# Mutating a nanobody against a macrolide ABC transporter ATP-binding protein

Target, a macrolide ABC transporter ATP-binding protein from Bacillota: MNCIELNGINKHFEVGERKNVLKGISLHINSGEMIAIMGPSGSGKSTLLNILGLLDRPTSGTYYLEEKDTNILKEKERAFTRNKNIGFVFQNFNLINELSALENVKLNLQFYNLYSKRKVDHKEALRRSKEALIAVGLEEHINKRPLQLSGGQQQRVAIARAIVNNPAFILADEPTGALDSSTTEEIMQVFKRLHQQGNTLIIVTHNKEVAKQCDRIIEIKDGEIVTSGKREDGS

Starting nanobody (VHH): EVQLVESGGGLVQPGRSLTLSCAASGFTQSFYATGWYRQAPGKQRELVAAIMDNYGDFADSVKGRFTISRDNAKNSIYLQMNSLRPEDTALYYCAAMSWEKLFLYWGQGTQVTVSS

Computed backbone of the complex, before any changes:
Amino acid sequence: MNCIELNGINKHFEVGERKNVLKGISLHINSGEMIAIMGPSGSGKSTLLNILGLLDRPTSGTYYLEEKDTNILKEKERAFTRNKNIGFVFQNFNLINELSALENVKLNLQFYNLYSKRKVDHKEALRRSKEALIAVGLEEHINKRPLQLSGGQQQRVAIARAIVNNPAFILADEPTGALDSSTTEEIMQVFKRLHQQGNTLIIVTHNKEVAKQCDRIIEIKDGEIVTSGKREDGS
Amino acid sequence: EVQLVESGGGLVQPGRSLTLSCAASGFTQSFYATGWYRQAPGKQRELVAAIMDNYGDFADSVKGRFTISRDNAKNSIYLQMNSLRPEDTALYYCAAMSWEKLFLYWGQGTQVTVSS
């Protein structure tokens, strides 16, 4: 089933010299895929990540998420879509230091309740948040705050936060970039387990060893997809 | 540059009411929820009430006793606390959420003490 469809995505910046950062990006991602997006500094991969995450708008082209046109969403609707449909994992975790691991994960359900008439009651939000933390191997640490956790444990909390709303896809921005090699492997095993459970994952990385563990590698250079081995989608 | 300044805290007797206010600045389109958290000594910080447009959520312990409102013209957020109980004693923080970065911005807090 189609999860993400980008058609002719362009992005321009007009401060100083005009810079075309994305140049006609077309990309099709089915549910259940694990995809790497790679490219050197300045390739446009961060700009593409921001567009995929609804953190920025394309200059032109179309982006459908689960067959819904994202271009027509107003800012409130974009915020709801980010909260419900997109599970973010960041290089530096972006956990709230004053909240426990459990409260960091539960926050996504609390925000869901602010956007929706069909609320998740607080007992159910607690249950789902605990289940997400168990799924990433943190059952014994749910009441610890981020500064009481290792970097790998913090990233596991961030992954639990990303999955708690059952998103359309997980979008990970250099998710192992702040981790040593042994911890990187541990986090990649968490992602592989989630993928085996049917989750869709998009990992933006410069790490070739991480990218090799994905189903597809999408390489971007100078604002264009330059994928050798571009796949036809099985429709 | 989001700045949140709480006021209205103090010492009150059980059963009385208190209104907290929060002056907010630096709000942009990227902030989608505002509200109040509280932290009692030795406890974890917890959500009290939050609001976005026409949707609000409340902690179970305050439902029916607290209300939340936002005045967008004044960039102000209010927490009306009725039927106060000793267990409502806490430092109350105004909060604003930036979803792009998954940040909560906090004020410095205002102390509410409910004691006879």
């Amino acid at each position: 089933m189609n999860c993400i469809e980008l058609n002719g995505i362009n992005k321009h910046f007009e401060v100083g010299e005009r810079k075309n950062v994305l140049k006609g990006i077309s990309l099709h991602i089915n549910s259940g895929e694990m995809i790497a997006i790679m490219g050197p500094s300045g390739s446009g991969k961060s700009t593409l990540l921001n567009i995929l995450g609804l953190l920025d708008r394309p200059t032109s082209g179309t982006y459908y998420l689960e067959e819904k046109d994202t271009n027509i969403l107003k800012e409130k609707e974009r915020a709801f879509t980010r909260n419900k449909n997109i599970g973010f994992v960041f290089q530096n975790f972006n956990l709230i230091n004053e909240l426990s691991a459990l409260e960091n994960v539960k926050l996504n359900l609390q925000f869901y309740n602010l956007y929706s008439k069909r609320k998740v009651d607080h007992k159910e939000a607690l249950r789902r948040s605990k289940e997400a933390l168990i799924a990433v191997g943190l059952e014994e640490h749910i009441n610890k705050r981020p500064l009481q956790l290792s970097g790998g444990q913090q990233q596991r909390v961030a992954i639990a936060r990303a999955i708690v709303n059952n998103p359309a896809f997980i979008l990970a921005d250099e998710p192992t970039g702040a981790l040593d090699s042994s911890t990187t492997e541990e986090i990649m095993q968490v992602f592989k387990r989630l993928h085996q459970q049917g989750n869709t994952l998009i990992i933006v990385t410069h790490n070739k060893e991480v990218a090799k563990q994905c189903d597809r590698i999408i390489e971007i250079k100078d604002g264009e997809i330059v994928t050798s081995g571009k796949r036809e989608d099985g429709s | 540059e989001v700045q949140l300044v709480e006021s209205g805290g103090g010492l009150v007797q059980p059963g009385r009411s208190l209104t907290l206010s929060c002056a907010a600045s630096g709000f942009t389109q990227s902030f989608y929820a505002t509200g109040w958290y509280r932290q009692a000594p030795g406890k974890q910080r917890e959500l009290v009430a939050a609001i976005m447009d026409n949707y609000g959520d409340f902690a179970d312990s305050v439902k029916g006793r607290f209300t939340i409102s936002r005045d967008n013209a004044k960039n102000s957020i209010y927490l009306q606390m009725n039927s106060l109980r000793p267990e409502d004693t806490a430092l109350y923080y105004c909060a604003a959420m930036s979803w792009e970065k998954l940040f909560l911005y906090w004020g410095q807090g205002t102390q509410v003490t409910v004691s006879s």

The target site combines a helical face bearing L107, Q110, F111, L114 and Y115 with loop residues N94, I96 and E98 and strand residue F90. The starting binder places CDR2 against target L114 and Y115, and CDR3 across target F90, I96, L107 and F111, with framework residues also touching.

All structures and binding effects here are computed predictions, not experimental measurements. Numbering runs sequentially along each chain rather than by an antibody scheme. Every mutation is in the binder, and each candidate is compared with its parent, the best design so far.

## Candidate 1: Y to D at position 55

What happens when a CDR2 aromatic becomes a small acid?

Result: The mutation is expected to enhance affinity and is kept. Y55 lies against target L114, Y115, S116 and K117, whereas D55 only grazes L114. Lost contacts do not explain a gain, though an acid may suit the nearby target lysines.

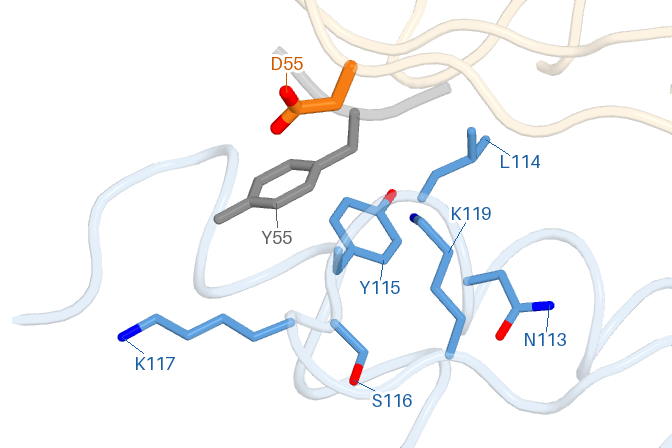
Y to D at position 55, with the old side chain gray, the new one orange, and target residues including L114, Y115 and K117 blue. The close-ups each come from a single predicted structure, whose polar contacts are dashed; only those that persist from model to model count as bonds in the text.

## Candidate 2: M to Y at position 52, D to L at 57, M to W at 97, K to E at 101

How do larger rings and altered charges fare in CDR2 and CDR3?

Result: This candidate is far inferior by the score, so the parent stays. Position 57 trades a hydrogen bond to target N113 for packing against target Q110. Y52 adds target K76, W97 finds no new partners, and position 101 remains without steady contact. The binder shifts and its W106 leaves target L99, perhaps to accommodate the added bulk.

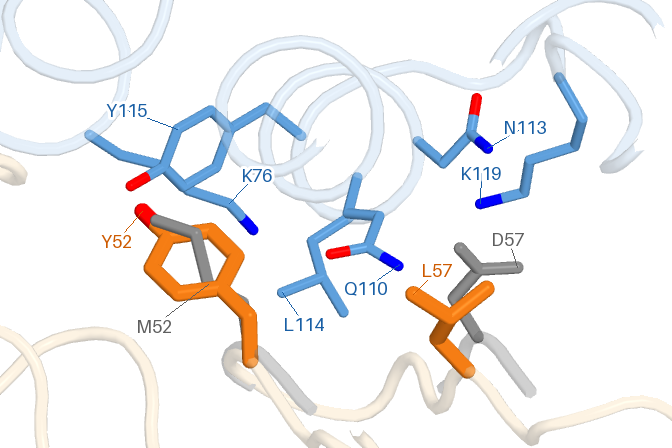
M to Y at position 52 and D to L at 57, with target K76, Q110, N113 and L114.

## Candidate 3: F to Y at position 58, W to E at 99

What follows from a hydroxyl in CDR2 and an acid in CDR3?

Result: The pair is predicted to stabilize the complex and carries forward. W99 only brushes target L55 and R82, while E99 forms a salt bridge with R82 and rests against target A79 and F111. Position 58 makes no steady contact either way, so the charge pairing is the likelier cause, although it is not tested alone.

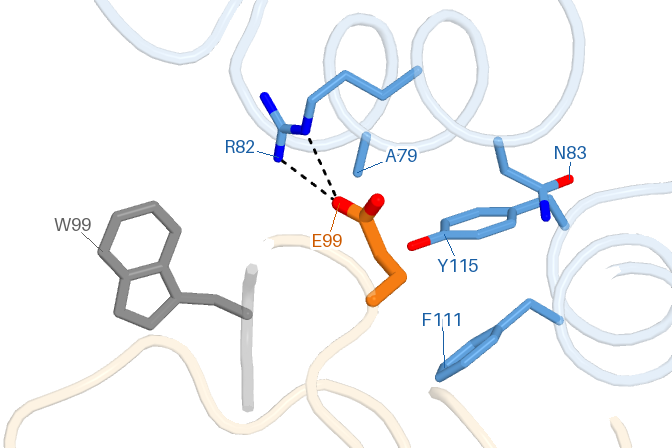
W to E at position 99, with the old binder overlaid on the new pose near target A79, R82 and F111.

## Candidate 4: D to L at position 57, E to L at 99, E to F at 100, L to W at 102

What if CDR2 and CDR3 become more hydrophobic?

Result: Affinity is expected to fall sharply, and the candidate is dropped. L57 reaches target Q110, F100 keeps target L55, and W102 adds target N108 and F111. L99 touches target F111 and Y115 but loses the salt bridge to target R82, a loss the extra packing may not repay.

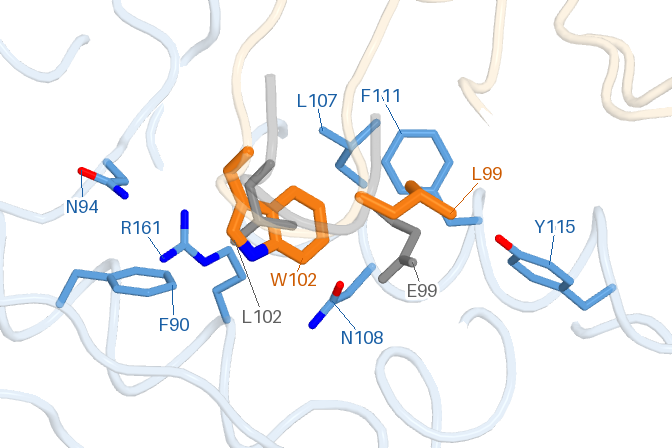
L to W at position 102 and E to L at 99, with target N108, F111, Y115 and R161.

## Candidate 5: Y to R at position 32, A to S at 50

How does added polarity in CDR1 and CDR2 play out?

Result: These mutations are predicted to destabilize the complex greatly, and neither is kept. In the parent, Y32 has no steady contact and A50 sits against target L114. The candidate cannot be placed reliably, so its contacts offer no explanation.

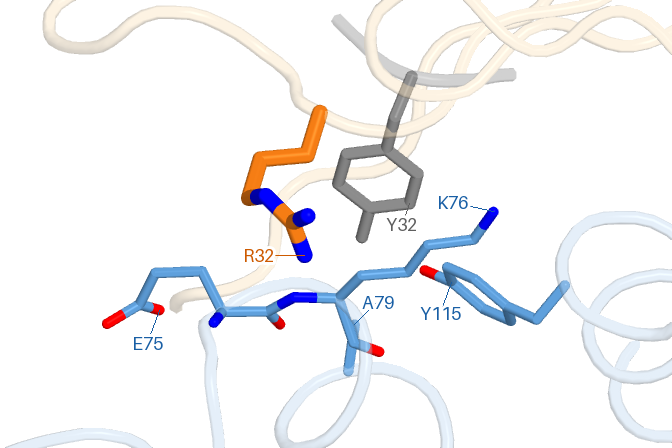
Y to R at position 32, with target E75, K76, A79 and Y115.

## Candidate 6: M to I at position 97, E to V at 100, L to K at 102, L to A at 104

What does redistributing size and charge along CDR3 do?

Result: The candidate is superior by the score and becomes the parent. I97 extends from target F111 to I96 and L107, and V100 from target L55 to F88 and F90, plausibly because branched nonpolar side chains suit this hydrophobic surface. A104 retains target I96.

Where L102 touches target R161, K102 also lies along target I96, L107 and F111 and hydrogen-bonds to target N108. Lysine's long carbon chain and polar tip allow both, despite the like charge of R161. No single mutation can take the credit.

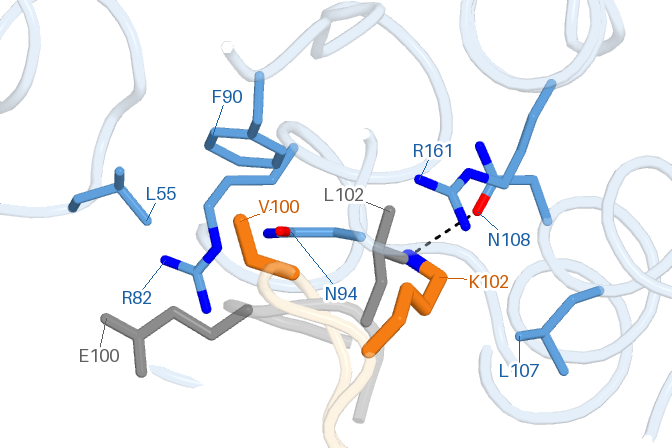
L to K at position 102 and E to V at 100, with target L55, F90, N108 and R161.

## Candidate 7: M to A at position 52, K to F at 102

What comes of trimming CDR2 while adding a ring to CDR3?

Result: Predicted affinity is about unchanged, and the parent stays. A52 keeps target L114 but gives up target F111 and Y115. F102 loses the hydrogen bond to target N108, avoids the like charge beside target R161, and adds target F90 and N94. Gains and losses may cancel.

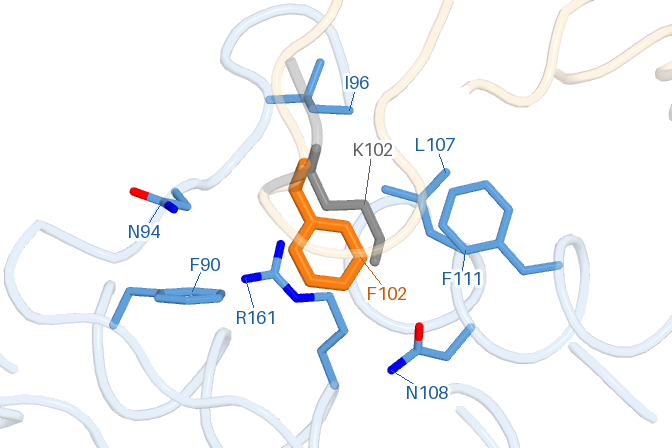
K to F at position 102, with target F90, N94, N108 and R161.

## Candidate 8: M to E at position 52, D to F at 57, A to R at 59, K to H at 101

How do rearranged CDR2 charges combine with a CDR3 histidine?

Result: The set is expected to reduce affinity greatly and is discarded. E52 leaves target F111, L114 and Y115 for Q110 and N113, possibly because an acid suits that nonpolar patch poorly. F57 loses hydrogen bonds to target N113 and H122, R59 finds no steady partner, and H101 only skims target N94. The binder shifts, losing framework contacts too.

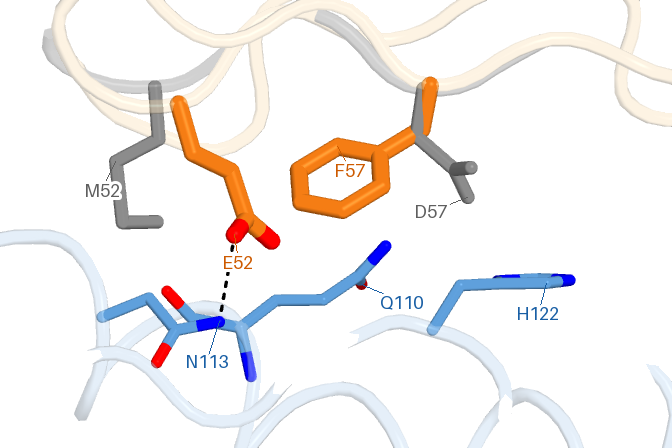
M to E at position 52 and D to F at 57, with the old binder overlaid on the new pose near target Q110, N113 and H122.

## Candidate 9: D to H at position 57, S to L at 98, K to Q at 102, A to D at 104

What happens when CDR2 gives up an acid and a reworked CDR3 acquires one?

Result: By the score, this candidate is far inferior, and the parent stands. No dependable binding pose emerges. The mutations replace the hydrogen-bonding D57 and K102 and put a charge where A104 meets hydrophobic target I96, but the cause remains uncertain.

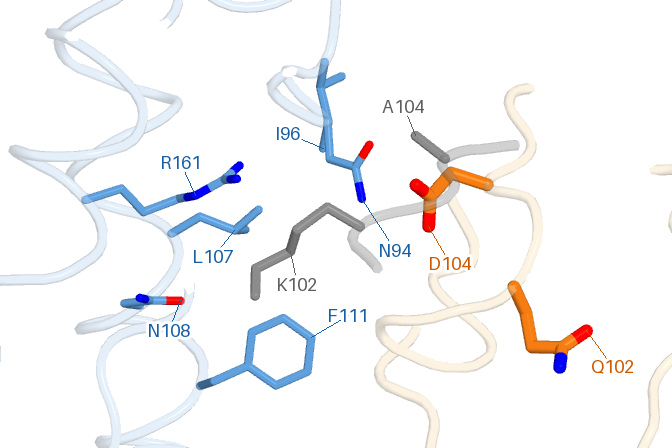
K to Q at position 102 and A to D at 104, overlaid on the parent's pose near target I96, N108 and R161.

## Candidate 10: A to Y at position 50, K to N at 101

How does a ring in CDR2 fare with an amide in CDR3?

Result: The pair is predicted to destabilize the complex and is not kept. Y50 retains target L114 and adds a hydrogen bond to the target Q110 backbone. However, binder Y37, D57 and E99 lose hydrogen bonds, suggesting that the ring disturbs the wider fit. N101 keeps the backbone bond to target N94 but loses target F90.

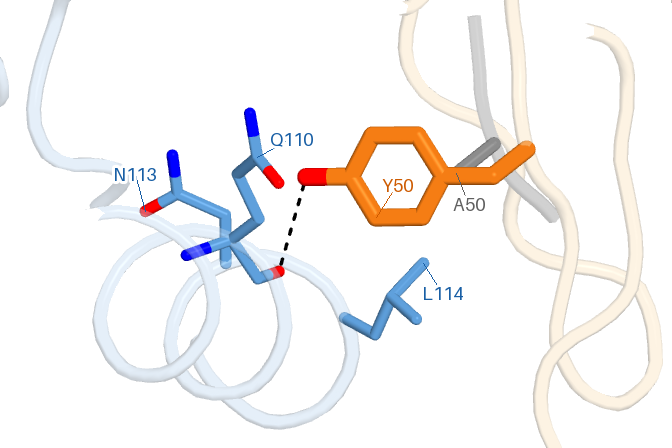
A to Y at position 50, with target Q110, N113 and L114.

## Candidate 11: G to T at position 56

Does giving this CDR2 glycine a side chain matter?

Result: The candidate is roughly level by the score, so G56 stays. A glancing contact with target K119 becomes a backbone hydrogen bond, and binder D55 gains a salt bridge with target K76. Such polar contacts may only repay the cost of displacing water.

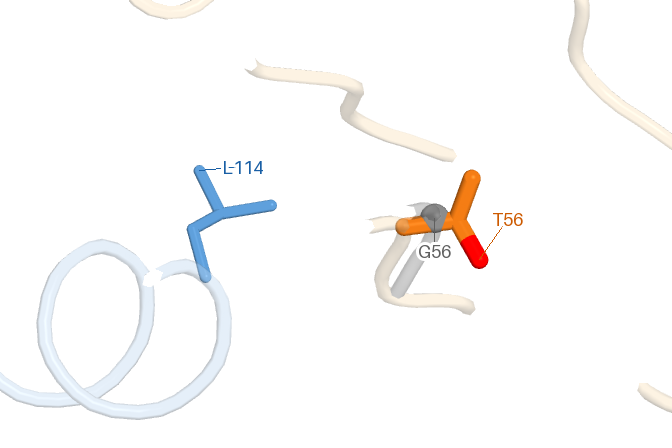
G to T at position 56, with target L114.

## Candidate 12: A to L at position 33

What does a longer nonpolar side chain do in CDR1?

Result: This mutation is expected to enhance affinity and joins the parent. A33 touches only target F111, while L33 spans target Q110, F111 and L114, probably filling spare room against the helix. Binder F31 also gains target A79, although binder Y37 loses its hydrogen bond to target Q110.

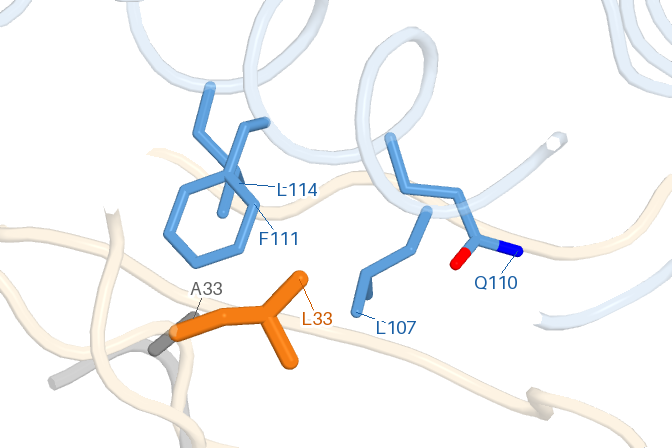
A to L at position 33, with target L107, Q110, F111 and L114.

## Candidate 13: D to S at position 57, I to V at 97

How do slightly smaller side chains fare in CDR2 and CDR3?

Result: Together they are predicted to destabilize the complex strongly, and the parent stays. S57 loses the hydrogen bond to target N113 and merely brushes target L114. V97 keeps target I96, L107 and F111. That points toward position 57, though looser packing by valine may contribute.

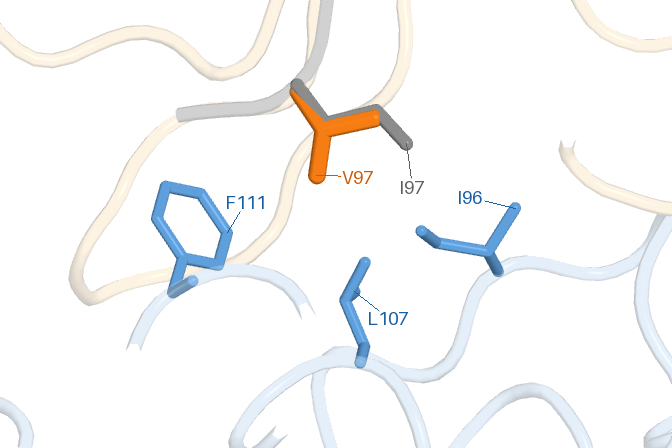
I to V at position 97, with target I96, L107 and F111.

## Candidate 14: F to P at position 31, M to K at 52, D to Y at 57, K to T at 101

What follows from mutating all three CDRs together?

Result: The candidate is inferior by the score and is set aside. P31 loses target E75 and A79, while K52 keeps target L114 and Y115. Y57 exchanges the hydrogen bond to target N113 for broader packing. T101 loses target F90, and binder V100 loses target F88 and F90, so several losses may contribute.

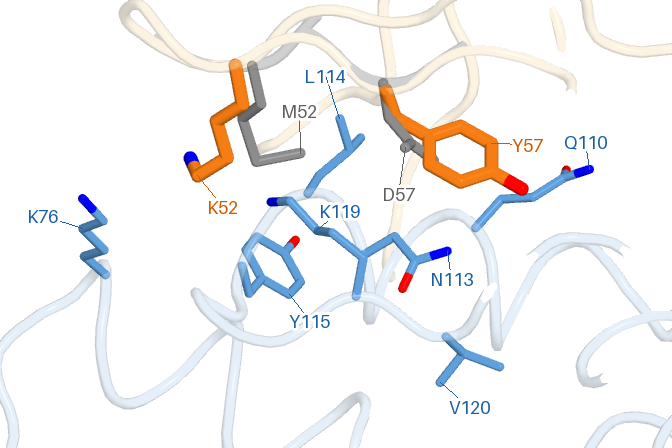
D to Y at position 57 and M to K at 52, with target Q110, N113, L114 and Y115.

## The best design and what the target favors

Candidate 12 is the best overall, far superior to the start by the score. It combines the mutations of candidates 1, 3, 6 and 12.

Final sequence: EVQLVESGGGLVQPGRSLTLSCAASGFTQSFYLTGWYRQAPGKQRELVAAIMDNDGDYADSVKGRFTISRDNAKNSIYLQMNSLRPEDTALYYCAAISEVKKFAYWGQGTQVTVSS

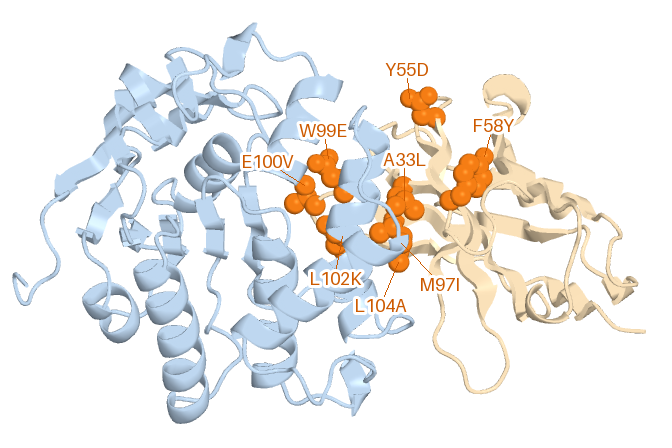
The whole final complex, with the target pale blue, the binder pale orange and side chains that differ from the start as orange spheres.

The predictions favor medium-sized nonpolar side chains on the target's hydrophobic surface: binder L33 and I97 around target F111, M52 against target L114 and Y115, and V100 against target F88 and F90. Of these, only L33 is tested alone. Binder position 102 appears to suit a side chain that packs broadly, either lysine or possibly phenylalanine, while alanine serves at 50 and 104.

Around this core, the predictions favor binder acids: E99 paired with target R82, D57 bonded to target N113, and D rather than Y at 55. Unmutated binder D53, Q44 and W106 add polar links to target K76, N143 and E98, respectively.

The predictions argue against replacing binder D57, since every candidate that does so falls behind, always with other mutations present. With the same caveat, they disfavor removing the acid at 99, placing large rings at 50 or 97, and putting acids at 52 or 104.